User: The target is an ERCC4 domain-containing protein from a Cytophagia bacterium.

Target sequence: MENLHKTYHDKSGQLELSVFLKPDYLIVSYKDLSSILPEDYLEFNTQVGNEMFENKIGRLLLDISKMQGFGLSLRAAGVNNLDRLMIQRAPFFVLAIIKGPNLFENLATQTALKMALPLSKKFLAGEMFDSNEVGRKKALDWLLGFPVPSEFK

Starting binder: SNFSRPVRERQYQAAFLVVLAALRQGIPVSDREATELVEAVYEDHRGRISVADATREAMRRLRARRAQ

Predicted starting complex, target first:
Amino acid sequence: MENLHKTYHDKSGQLELSVFLKPDYLIVSYKDLSSILPEDYLEFNTQVGNEMFENKIGRLLLDISKMQGFGLSLRAAGVNNLDRLMIQRAPFFVLAIIKGPNLFENLATQTALKMALPLSKKFLAGEMFDSNEVGRKKALDWLLGFPVPSEFK
Amino acid sequence: SNFSRPVRERQYQAAFLVVLAALRQGIPVSDREATELVEAVYEDHRGRISVADATREAMRRLRARRAQ
Repeated sequence: MENLHKTYHDKSGQLELSVFLKPDYLIVSYKDLSSILPEDYLEFNTQVGNEMFENKIGRLLLDISKMQGFGLSLRAAGVNNLDRLMIQRAPFFVLAIIKGPNLFENLATQTALKMALPLSKKFLAGEMFDSNEVGRKKALDWLLGFPVPSEFK
Repeated sequence: SNFSRPVRERQYQAAFLVVLAALRQGIPVSDREATELVEAVYEDHRGRISVADATREAMRRLRARRAQ
């Protein structure tokens, strides 16, 4: 059974974090980011990393299905924050992404997964999923069922 | 740009990677400048360059600009 422990959102409500325990995972949702200040985005990502560290959570569902207004610089900051604030602080890292509506946004996301997030052995896997009901179920099942090597437990 | 959609997709990917690499290296760059550098690289290669190679060349040009 899902057990929602905590929620957090930025000042604008466009970035939302939900913390689940037993099983342990996070959901992060992006909406309209066109007016998000870089410092508020950093603060939000810091909070995500704090929850991963404090609760020893390594499974993240990133929902960008409603995302818009995410420019190259903010996106680059997001990838860097994922690396520095989340992957480095989590016990391990498995990432499921619900696709957004925009082709170029999805391409940038795929590029990050393939070429930019890499390189810590704690980054076990990342995968993108369709935003429909079937895709969302597949994403959660994959995320919660992804095998974690014993060396990370 | 007058390039096909697949080339424009590669340009977008390379521009993103330029901004990310610059951020990690502490080199200032705007979205506009990164996009313009990548577009110039693709133009010089007539659309025939990989995302990785275009990123490397655009970064080389960016560093050259900052050294002047």

Every structure and binding effect discussed here is a computed prediction, and none is a measurement.

True or false: changing V to T at position 29 of the binder would raise its predicted affinity.

Model: True, predicted affinity goes up, and this design becomes the parent. Position 29 lies in a loop, and neither side chain keeps steady contact with the target. Elsewhere, binder L20 gains target M115 and binder R24 forms a hydrogen bond to target N80, while binder F16 and V19 lose target V79 and A76, respectively. Any benefit seems indirect, and the contacts don't establish its cause.

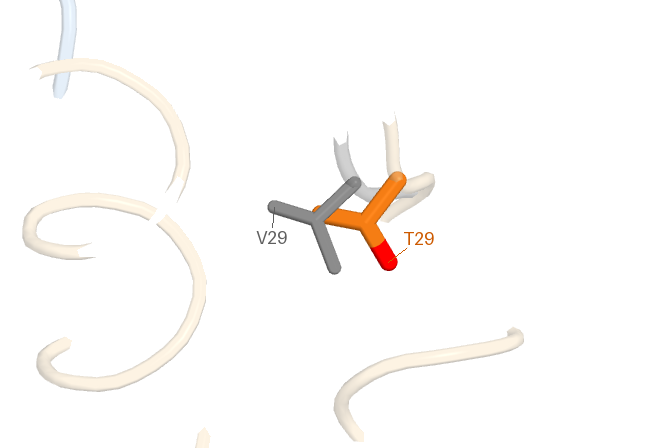
V to T at position 29, with the old side chain gray and the new one orange; target residues, blue in these close-ups, are too distant to appear. Throughout, dashed lines are the polar contacts of just the one model drawn; only those that persist from model to model count as bonds in the text.

User: Do Y to I at position 12 and L to A at position 17 bring stronger binding than the parent's?

Model: No, predicted binding weakens sharply. Both sit in the binder's first helix. Y12 rests against target L72, F104 and A108, whereas isoleucine misses L72. L17 packs against target T111 and M115, whereas alanine only grazes M115. Binder Q13 also loses its hydrogen bond to target T111. Both smaller side chains probably leave hydrophobic surface uncovered, though their effects can't be separated.

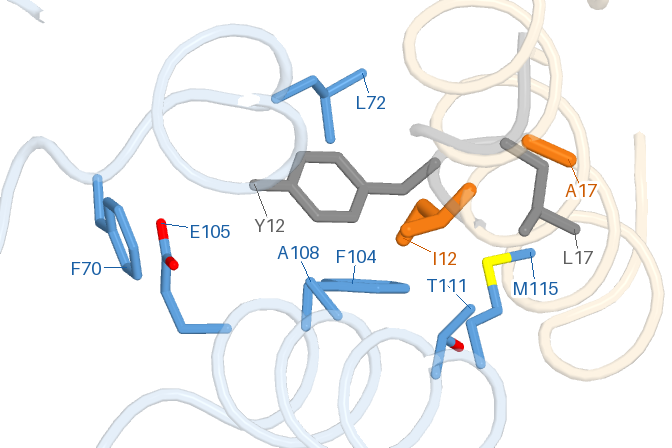
Y to I at position 12 and L to A at position 17, with target L72, F104, A108, T111 and M115.

User: What would you expect L to V at position 20 to do to binding, if anything?

Model: Probably weaken it a great deal. From the first helix, L20 reaches target A76, V79, N80 and M115, and valine keeps only A76. Valine is also hydrophobic but one carbon shorter, so this position appears to need reach as well as a nonpolar side chain.

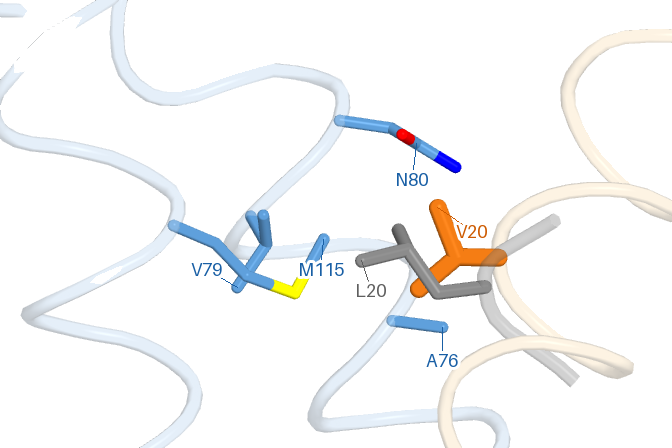
L to V at position 20, with target A76, V79, N80 and M115.

User: True or false: V to Y at position 19 would boost affinity.

Model: False; predicted affinity falls steeply. V19, in the first helix, lies against target L72 and S73, while tyrosine touches S73 and A76. Binder L20 and L23 lose target M115 and A77, respectively, and binder R24 trades its hydrogen bond to target N80 for a salt bridge with D83. The large ring may be nudging the helix out of its close fit.

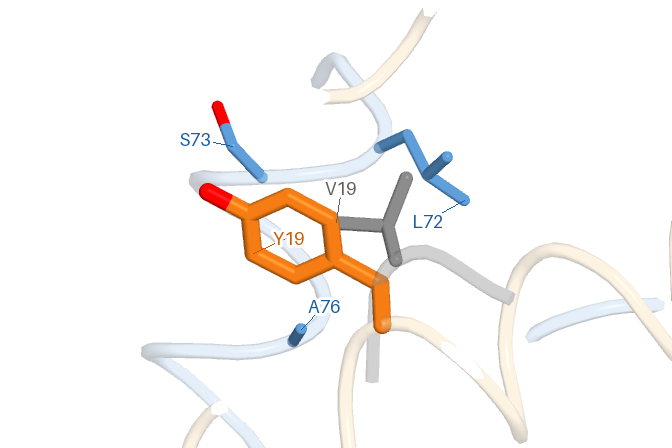
V to Y at position 19, with target L72, S73 and A76.

User: Does V to A at position 19 give stronger binding than the parent's?

Model: No, binding weakens in the prediction, though less than with tyrosine. Alanine keeps target L72 but loses S73. Binder F16 shifts from target A76 to V79, and binder L20 loses target M115. With both a larger and a smaller residue faring worse, this spot seems to suit something of valine's size.

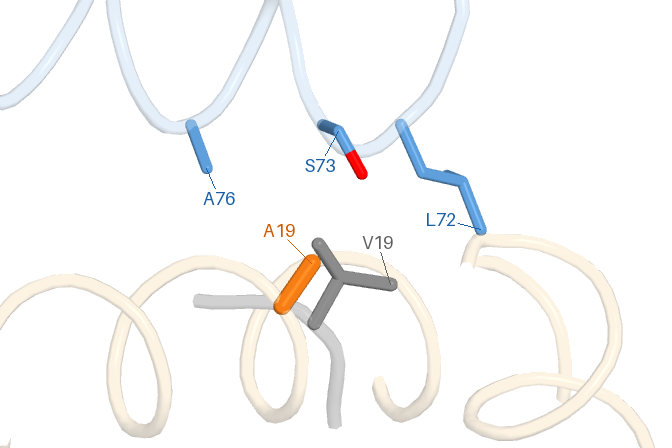
V to A at position 19, with target L72, S73 and A76.

User: What would you expect from F to Y at position 16 together with D to E at position 31?

Model: Probably much weaker binding, with no reliable bound arrangement predicted. In the parent, F16 of the first helix sits among target R75, A76, T111 and A112. D31, in the second helix, hydrogen-bonds to the backbone of target L72 and S73 and to the S73 side chain. An added hydroxyl could be hard to bury, and a longer acid could overshoot those partners. Either might be responsible.

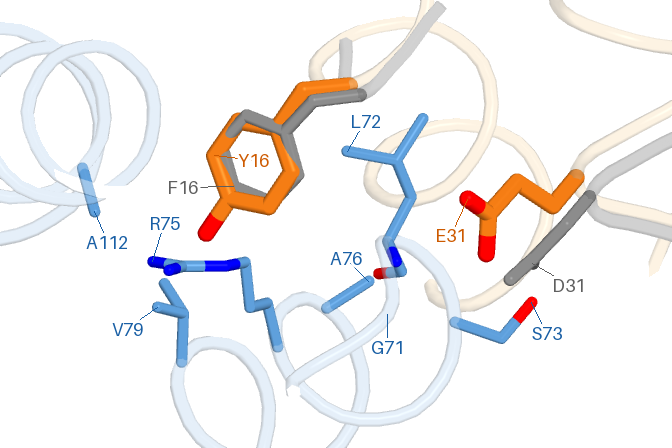
F to Y at position 16 and D to E at position 31, with target L72, S73, R75, A76 and A112.

User: True or false: E to D at position 9 would increase affinity.

Model: False; computed affinity goes down. E9, early in the first helix, packs against target F104 and L107, and aspartate retains only L107. Binder Y12 also loses target F104, and binder L17 loses target T111. The charge is unchanged, which suggests that glutamate's extra carbon helps it lie along this hydrophobic patch.

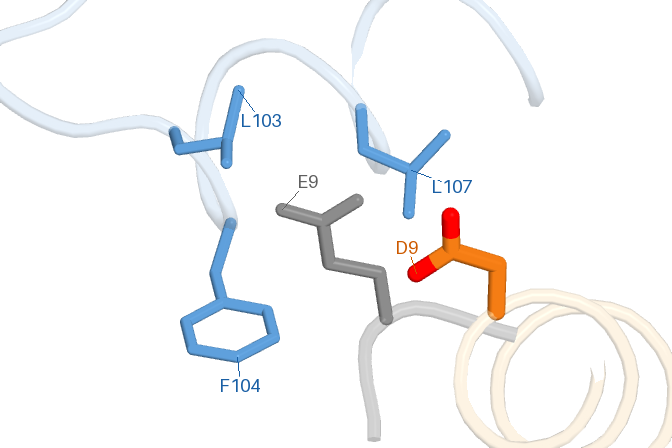
E to D at position 9, with target L103, F104 and L107.

User: Do R to Q at position 8 and Q to H at position 13 strengthen binding?

Model: No; predicted binding roughly matches the parent's, so the parent stays. Both are in the first helix. At position 8, either residue only brushes target F104. Q13 touches target L107 and hydrogen-bonds to T111, while histidine simply packs against T111. That hydrogen bond appears dispensable here, unless one change offsets the other.

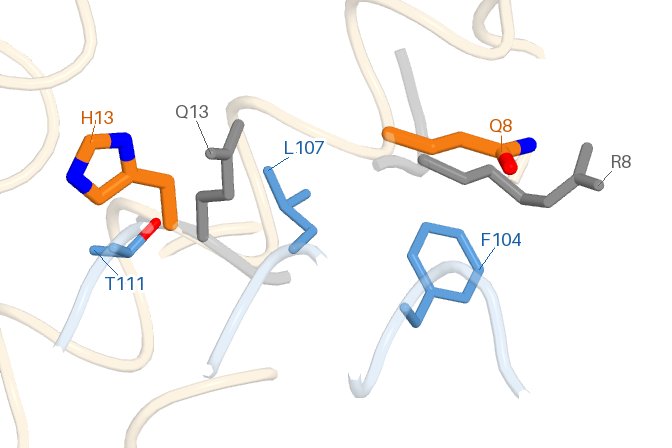
R to Q at position 8 and Q to H at position 13, with target F104, L107 and T111.

User: How would you expect A to V at position 15 and L to F at position 17 to affect binding?

Model: They probably weaken it greatly, and the binder has no dependable predicted placement. In the parent's first helix, A15 just skims target L72, and L17 lies on target T111 and M115. Both replacements add bulk that might crowd the interface, and valine is also less suited to a helix than alanine. Neither can be singled out.

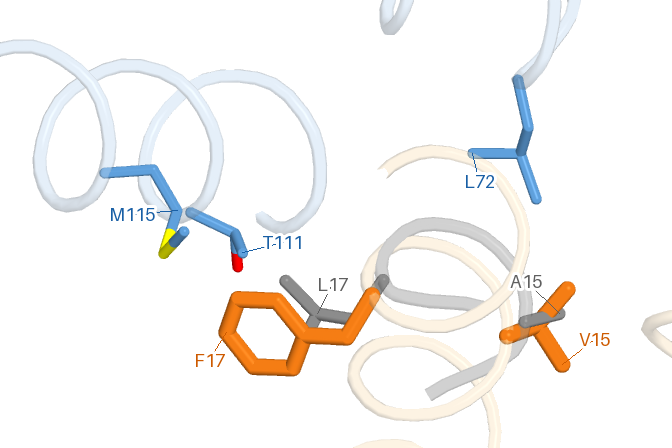
A to V at position 15 and L to F at position 17, with target L72, T111 and M115.

User: True or false: Y to T at position 12 with V to A at position 19 would improve affinity.

Model: False; modelled affinity drops a long way. Threonine keeps target F104 but gives up tyrosine's contacts with L72 and A108, and alanine again loses target S73. The alanine change alone costs less, so losing the broad ring at position 12 probably adds to the damage.

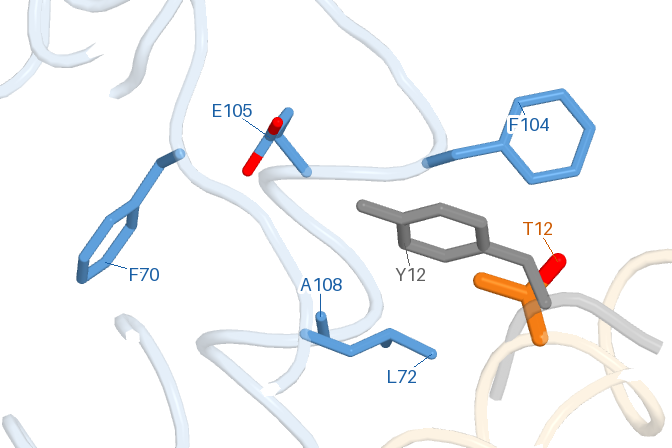
Y to T at position 12, with target L72, F104 and A108.

User: Do L to F at position 20 and R to E at position 24 produce stronger binding than the parent's?

Model: No, binding is predicted to be far weaker. Phenylalanine keeps target A76, V79 and M115 but loses N80. R24, farther along the first helix, hydrogen-bonds to target N80, while glutamate finds no lasting partner. The rigid ring may fit poorly, or the new negative charge may be repelled by nearby target D83. The pair doesn't reveal which matters more.

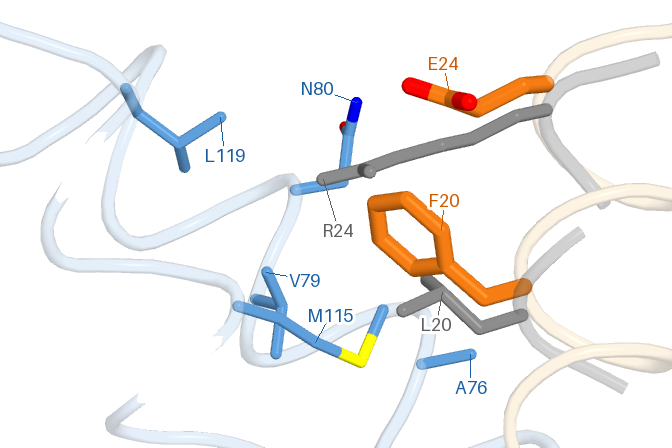
L to F at position 20 and R to E at position 24, with target A76, V79, N80 and M115.

User: What would you expect E to M at position 9 and L to M at position 20 to do?

Model: Probably strengthen binding, and this design becomes the parent. M9 keeps target F104 and L107 and adds L103, while binder R8 now packs against target F104. M20 meets the same target residues as leucine: A76, V79, N80 and M115. A long, uncharged side chain plausibly suits the hydrophobic patch near position 9, and a flexible one may settle well at 20, but neither change is tested alone.

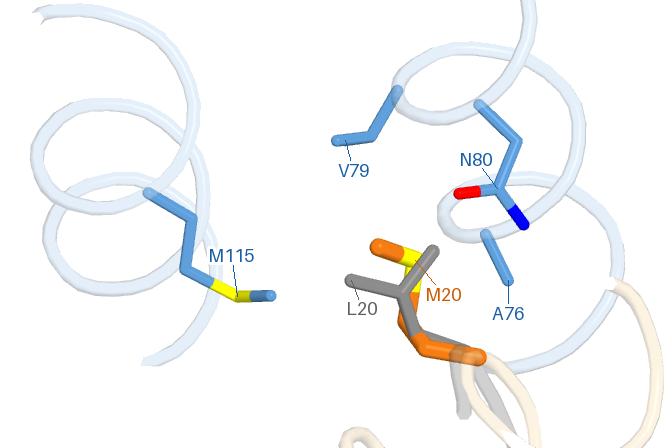
L to M at position 20, with target A76, V79, N80 and M115.

User: True or false: Y to I at position 12 plus D to L at position 31 would raise affinity.

Model: False; predicted affinity is far lower, and the complex has no trustworthy geometry. Leucine's side chain cannot make the hydrogen bonds that D31 forms with target L72 and S73. Isoleucine lacks the ring with which Y12 spans target L72, F104 and A108. Either loss could be costly.

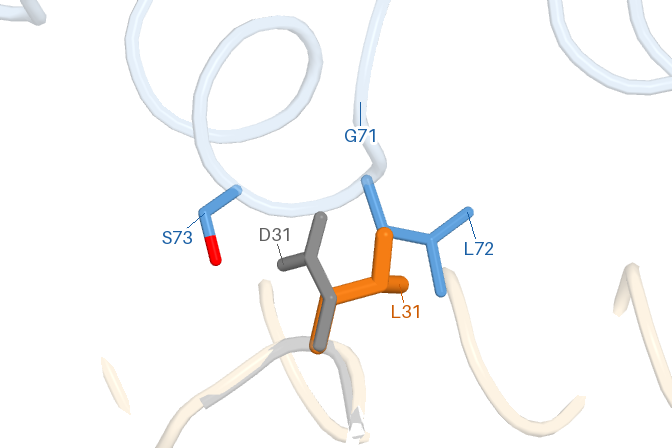
D to L at position 31, laid onto the earlier design's pose, with target G71, L72 and S73.

User: Do L to N at position 23 and D to E at position 31 make binding stronger than the parent's?

Model: No, computed binding is much weaker, and where the binder would sit is uncertain. In the parent's first helix, L23 covers target A76, A77 and N80, a largely nonpolar spot that may not suit asparagine. Glutamate keeps the charge of D31 but may misplace it for bonding to target L72 and S73. Both designs with E31 fare badly, though each carries another change.

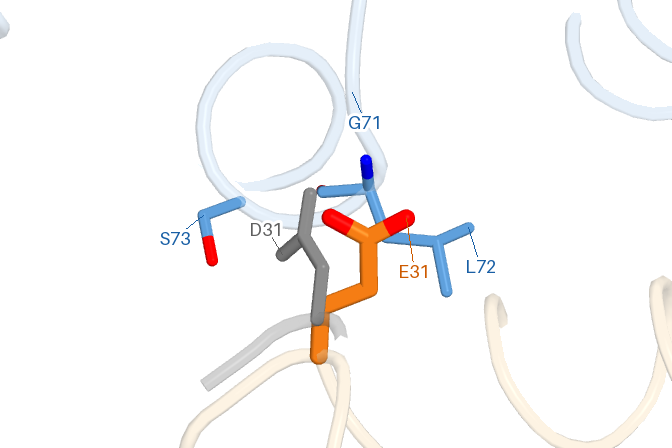
D to E at position 31, with target G71, L72 and S73.

User: What effect would you expect from F to W at position 16 and R to H at position 24?

Model: Probably a large loss of binding, with no convincing complex predicted. Tryptophan may be too big for the space F16 fills among target R75, A76, T111 and A112. Histidine may be too short to replace the packing and hydrogen bond of R24 with target N80. Their shares of the loss are unknown.

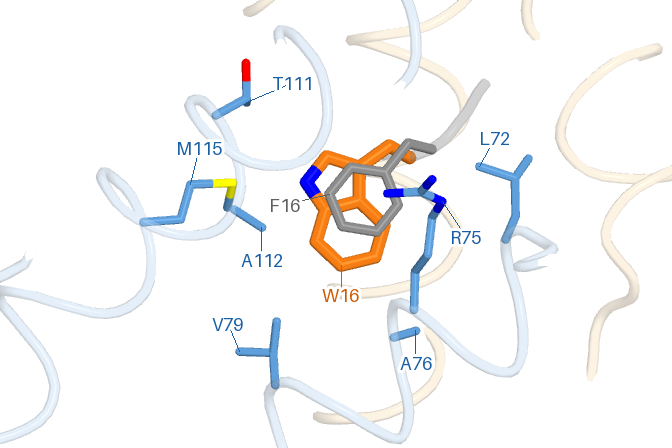
F to W at position 16, with target R75, A76, T111 and A112.

User: True or false: M to E at position 9 with Y to T at position 12 would boost affinity.

Model: False; predicted affinity plunges, and the binder's position can't be assigned with confidence. In the parent, M9 and Y12 together cover target L72, L103, F104, L107 and A108. The changes bring a charge back to that hydrophobic surface and remove a ring. Earlier parents tolerate E9, so threonine is the likelier culprit, although it isn't isolated.

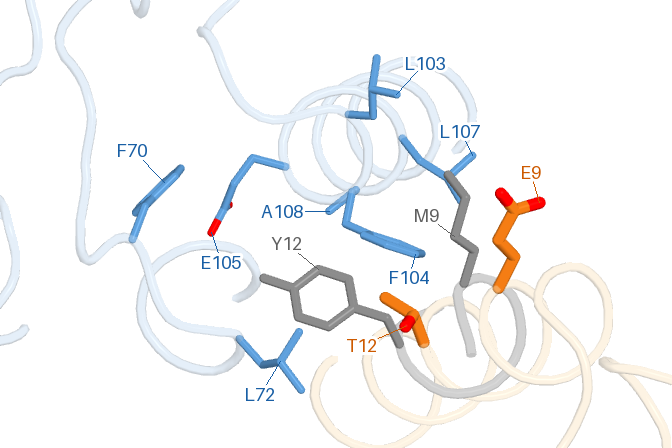
M to E at position 9 and Y to T at position 12, with target L72, L103, F104, L107 and A108.

User: Does F to L at position 16 lead to stronger binding than the parent's?

Model: No, predicted binding weakens greatly. Leucine keeps target R75, A76 and A112, loses T111, and picks up L72 and M115. Binder M9 loses target L103, and binder L23 loses target A76. Touching new neighbors evidently doesn't ensure a good fit, and phenylalanine's flat ring probably fills this site better.

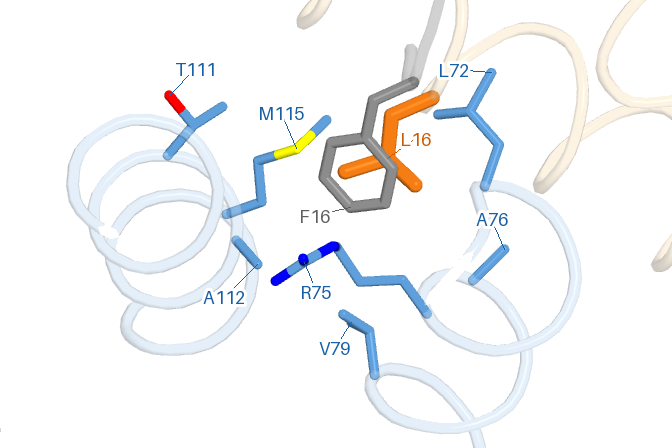
F to L at position 16, with target L72, R75, A76, T111, A112 and M115.

User: What would you expect L to H at position 17 to do, if anything?

Model: Probably weaken binding. Both residues pack against target M115, and binder F16 even gains target L72 and M115, so the contacts don't explain the decline. One possibility is that polar histidine makes a poorer partner for methionine than leucine does.

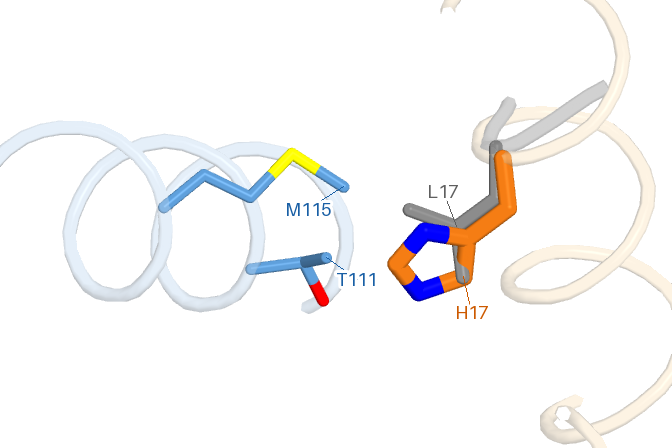
L to H at position 17, with target T111 and M115.

User: True or false: A to S at position 15 and R to L at position 65 would increase affinity.

Model: True, predicted affinity rises, and both changes are kept. Serine, like alanine, only grazes target L72. Position 65, in the binder's third helix, has no steady contact with the target as either residue. The contacts offer no explanation, and neither change can take the credit alone.

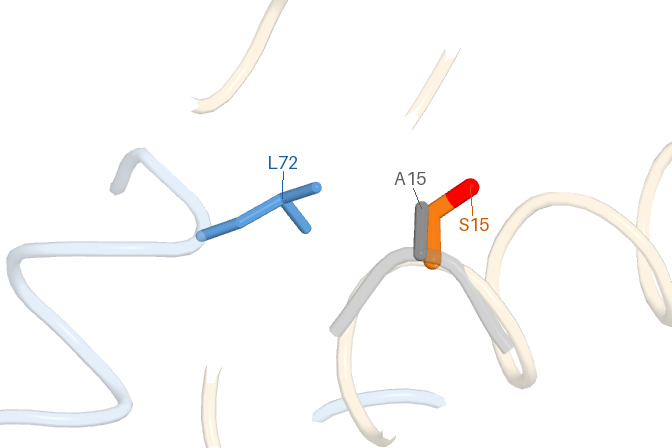
A to S at position 15, with target L72.

User: Which design is best overall?

Model: The one just described, which is predicted to bind far better than the starting binder and has a confidently modelled interface. It carries E to M at position 9, A to S at position 15, L to M at position 20, V to T at position 29 and R to L at position 65.

Final binder: SNFSRPVRMRQYQASFLVVMAALRQGIPTSDREATELVEAVYEDHRGRISVADATREAMRRLRALRAQ

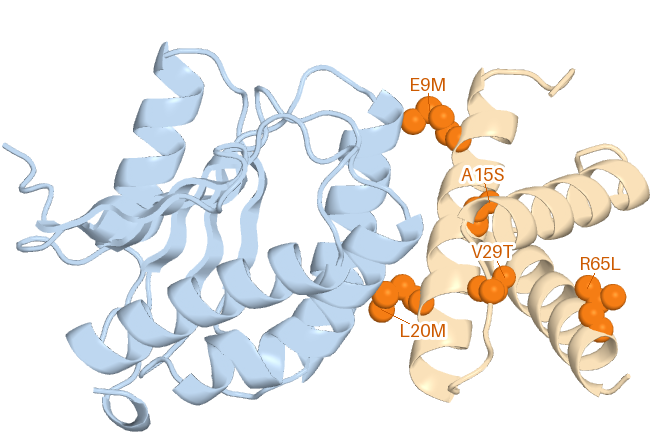
The whole final complex, with the target pale blue, the binder pale orange and the side chains that differ from the start as orange spheres.

User: What does this target want from a binder?

Model: The predictions favor a helix that lays well-fitted hydrophobic side chains across the target's helical surface. Changes made alone give the clearest guidance: binder position 16 prefers phenylalanine to leucine between target A76 and A112, and 19 prefers valine against target L72 and S73. Position 20 needs the reach of leucine or methionine toward target V79 and M115, and 17 prefers leucine to histidine beside M115. Position 9 favors a long side chain, with methionine covering target L103, F104 and L107 in the best design.

Paired changes suggest, less firmly, keeping binder Y12 across target L72, F104 and A108, L23 over target A76, and a small residue at 15. They also favor two polar anchors, binder D31 bonding to target L72 and S73 and binder R24 to target N80, while position 13 seems more forgiving. Binder T29 and L65 belong to improved designs without steadily touching the target.

The predictions argue against shortening the side chains at 9, 12, 19 or 20, placing a bulky ring at 19, replacing F16 even with a similar residue, and altering the length or charge of D31.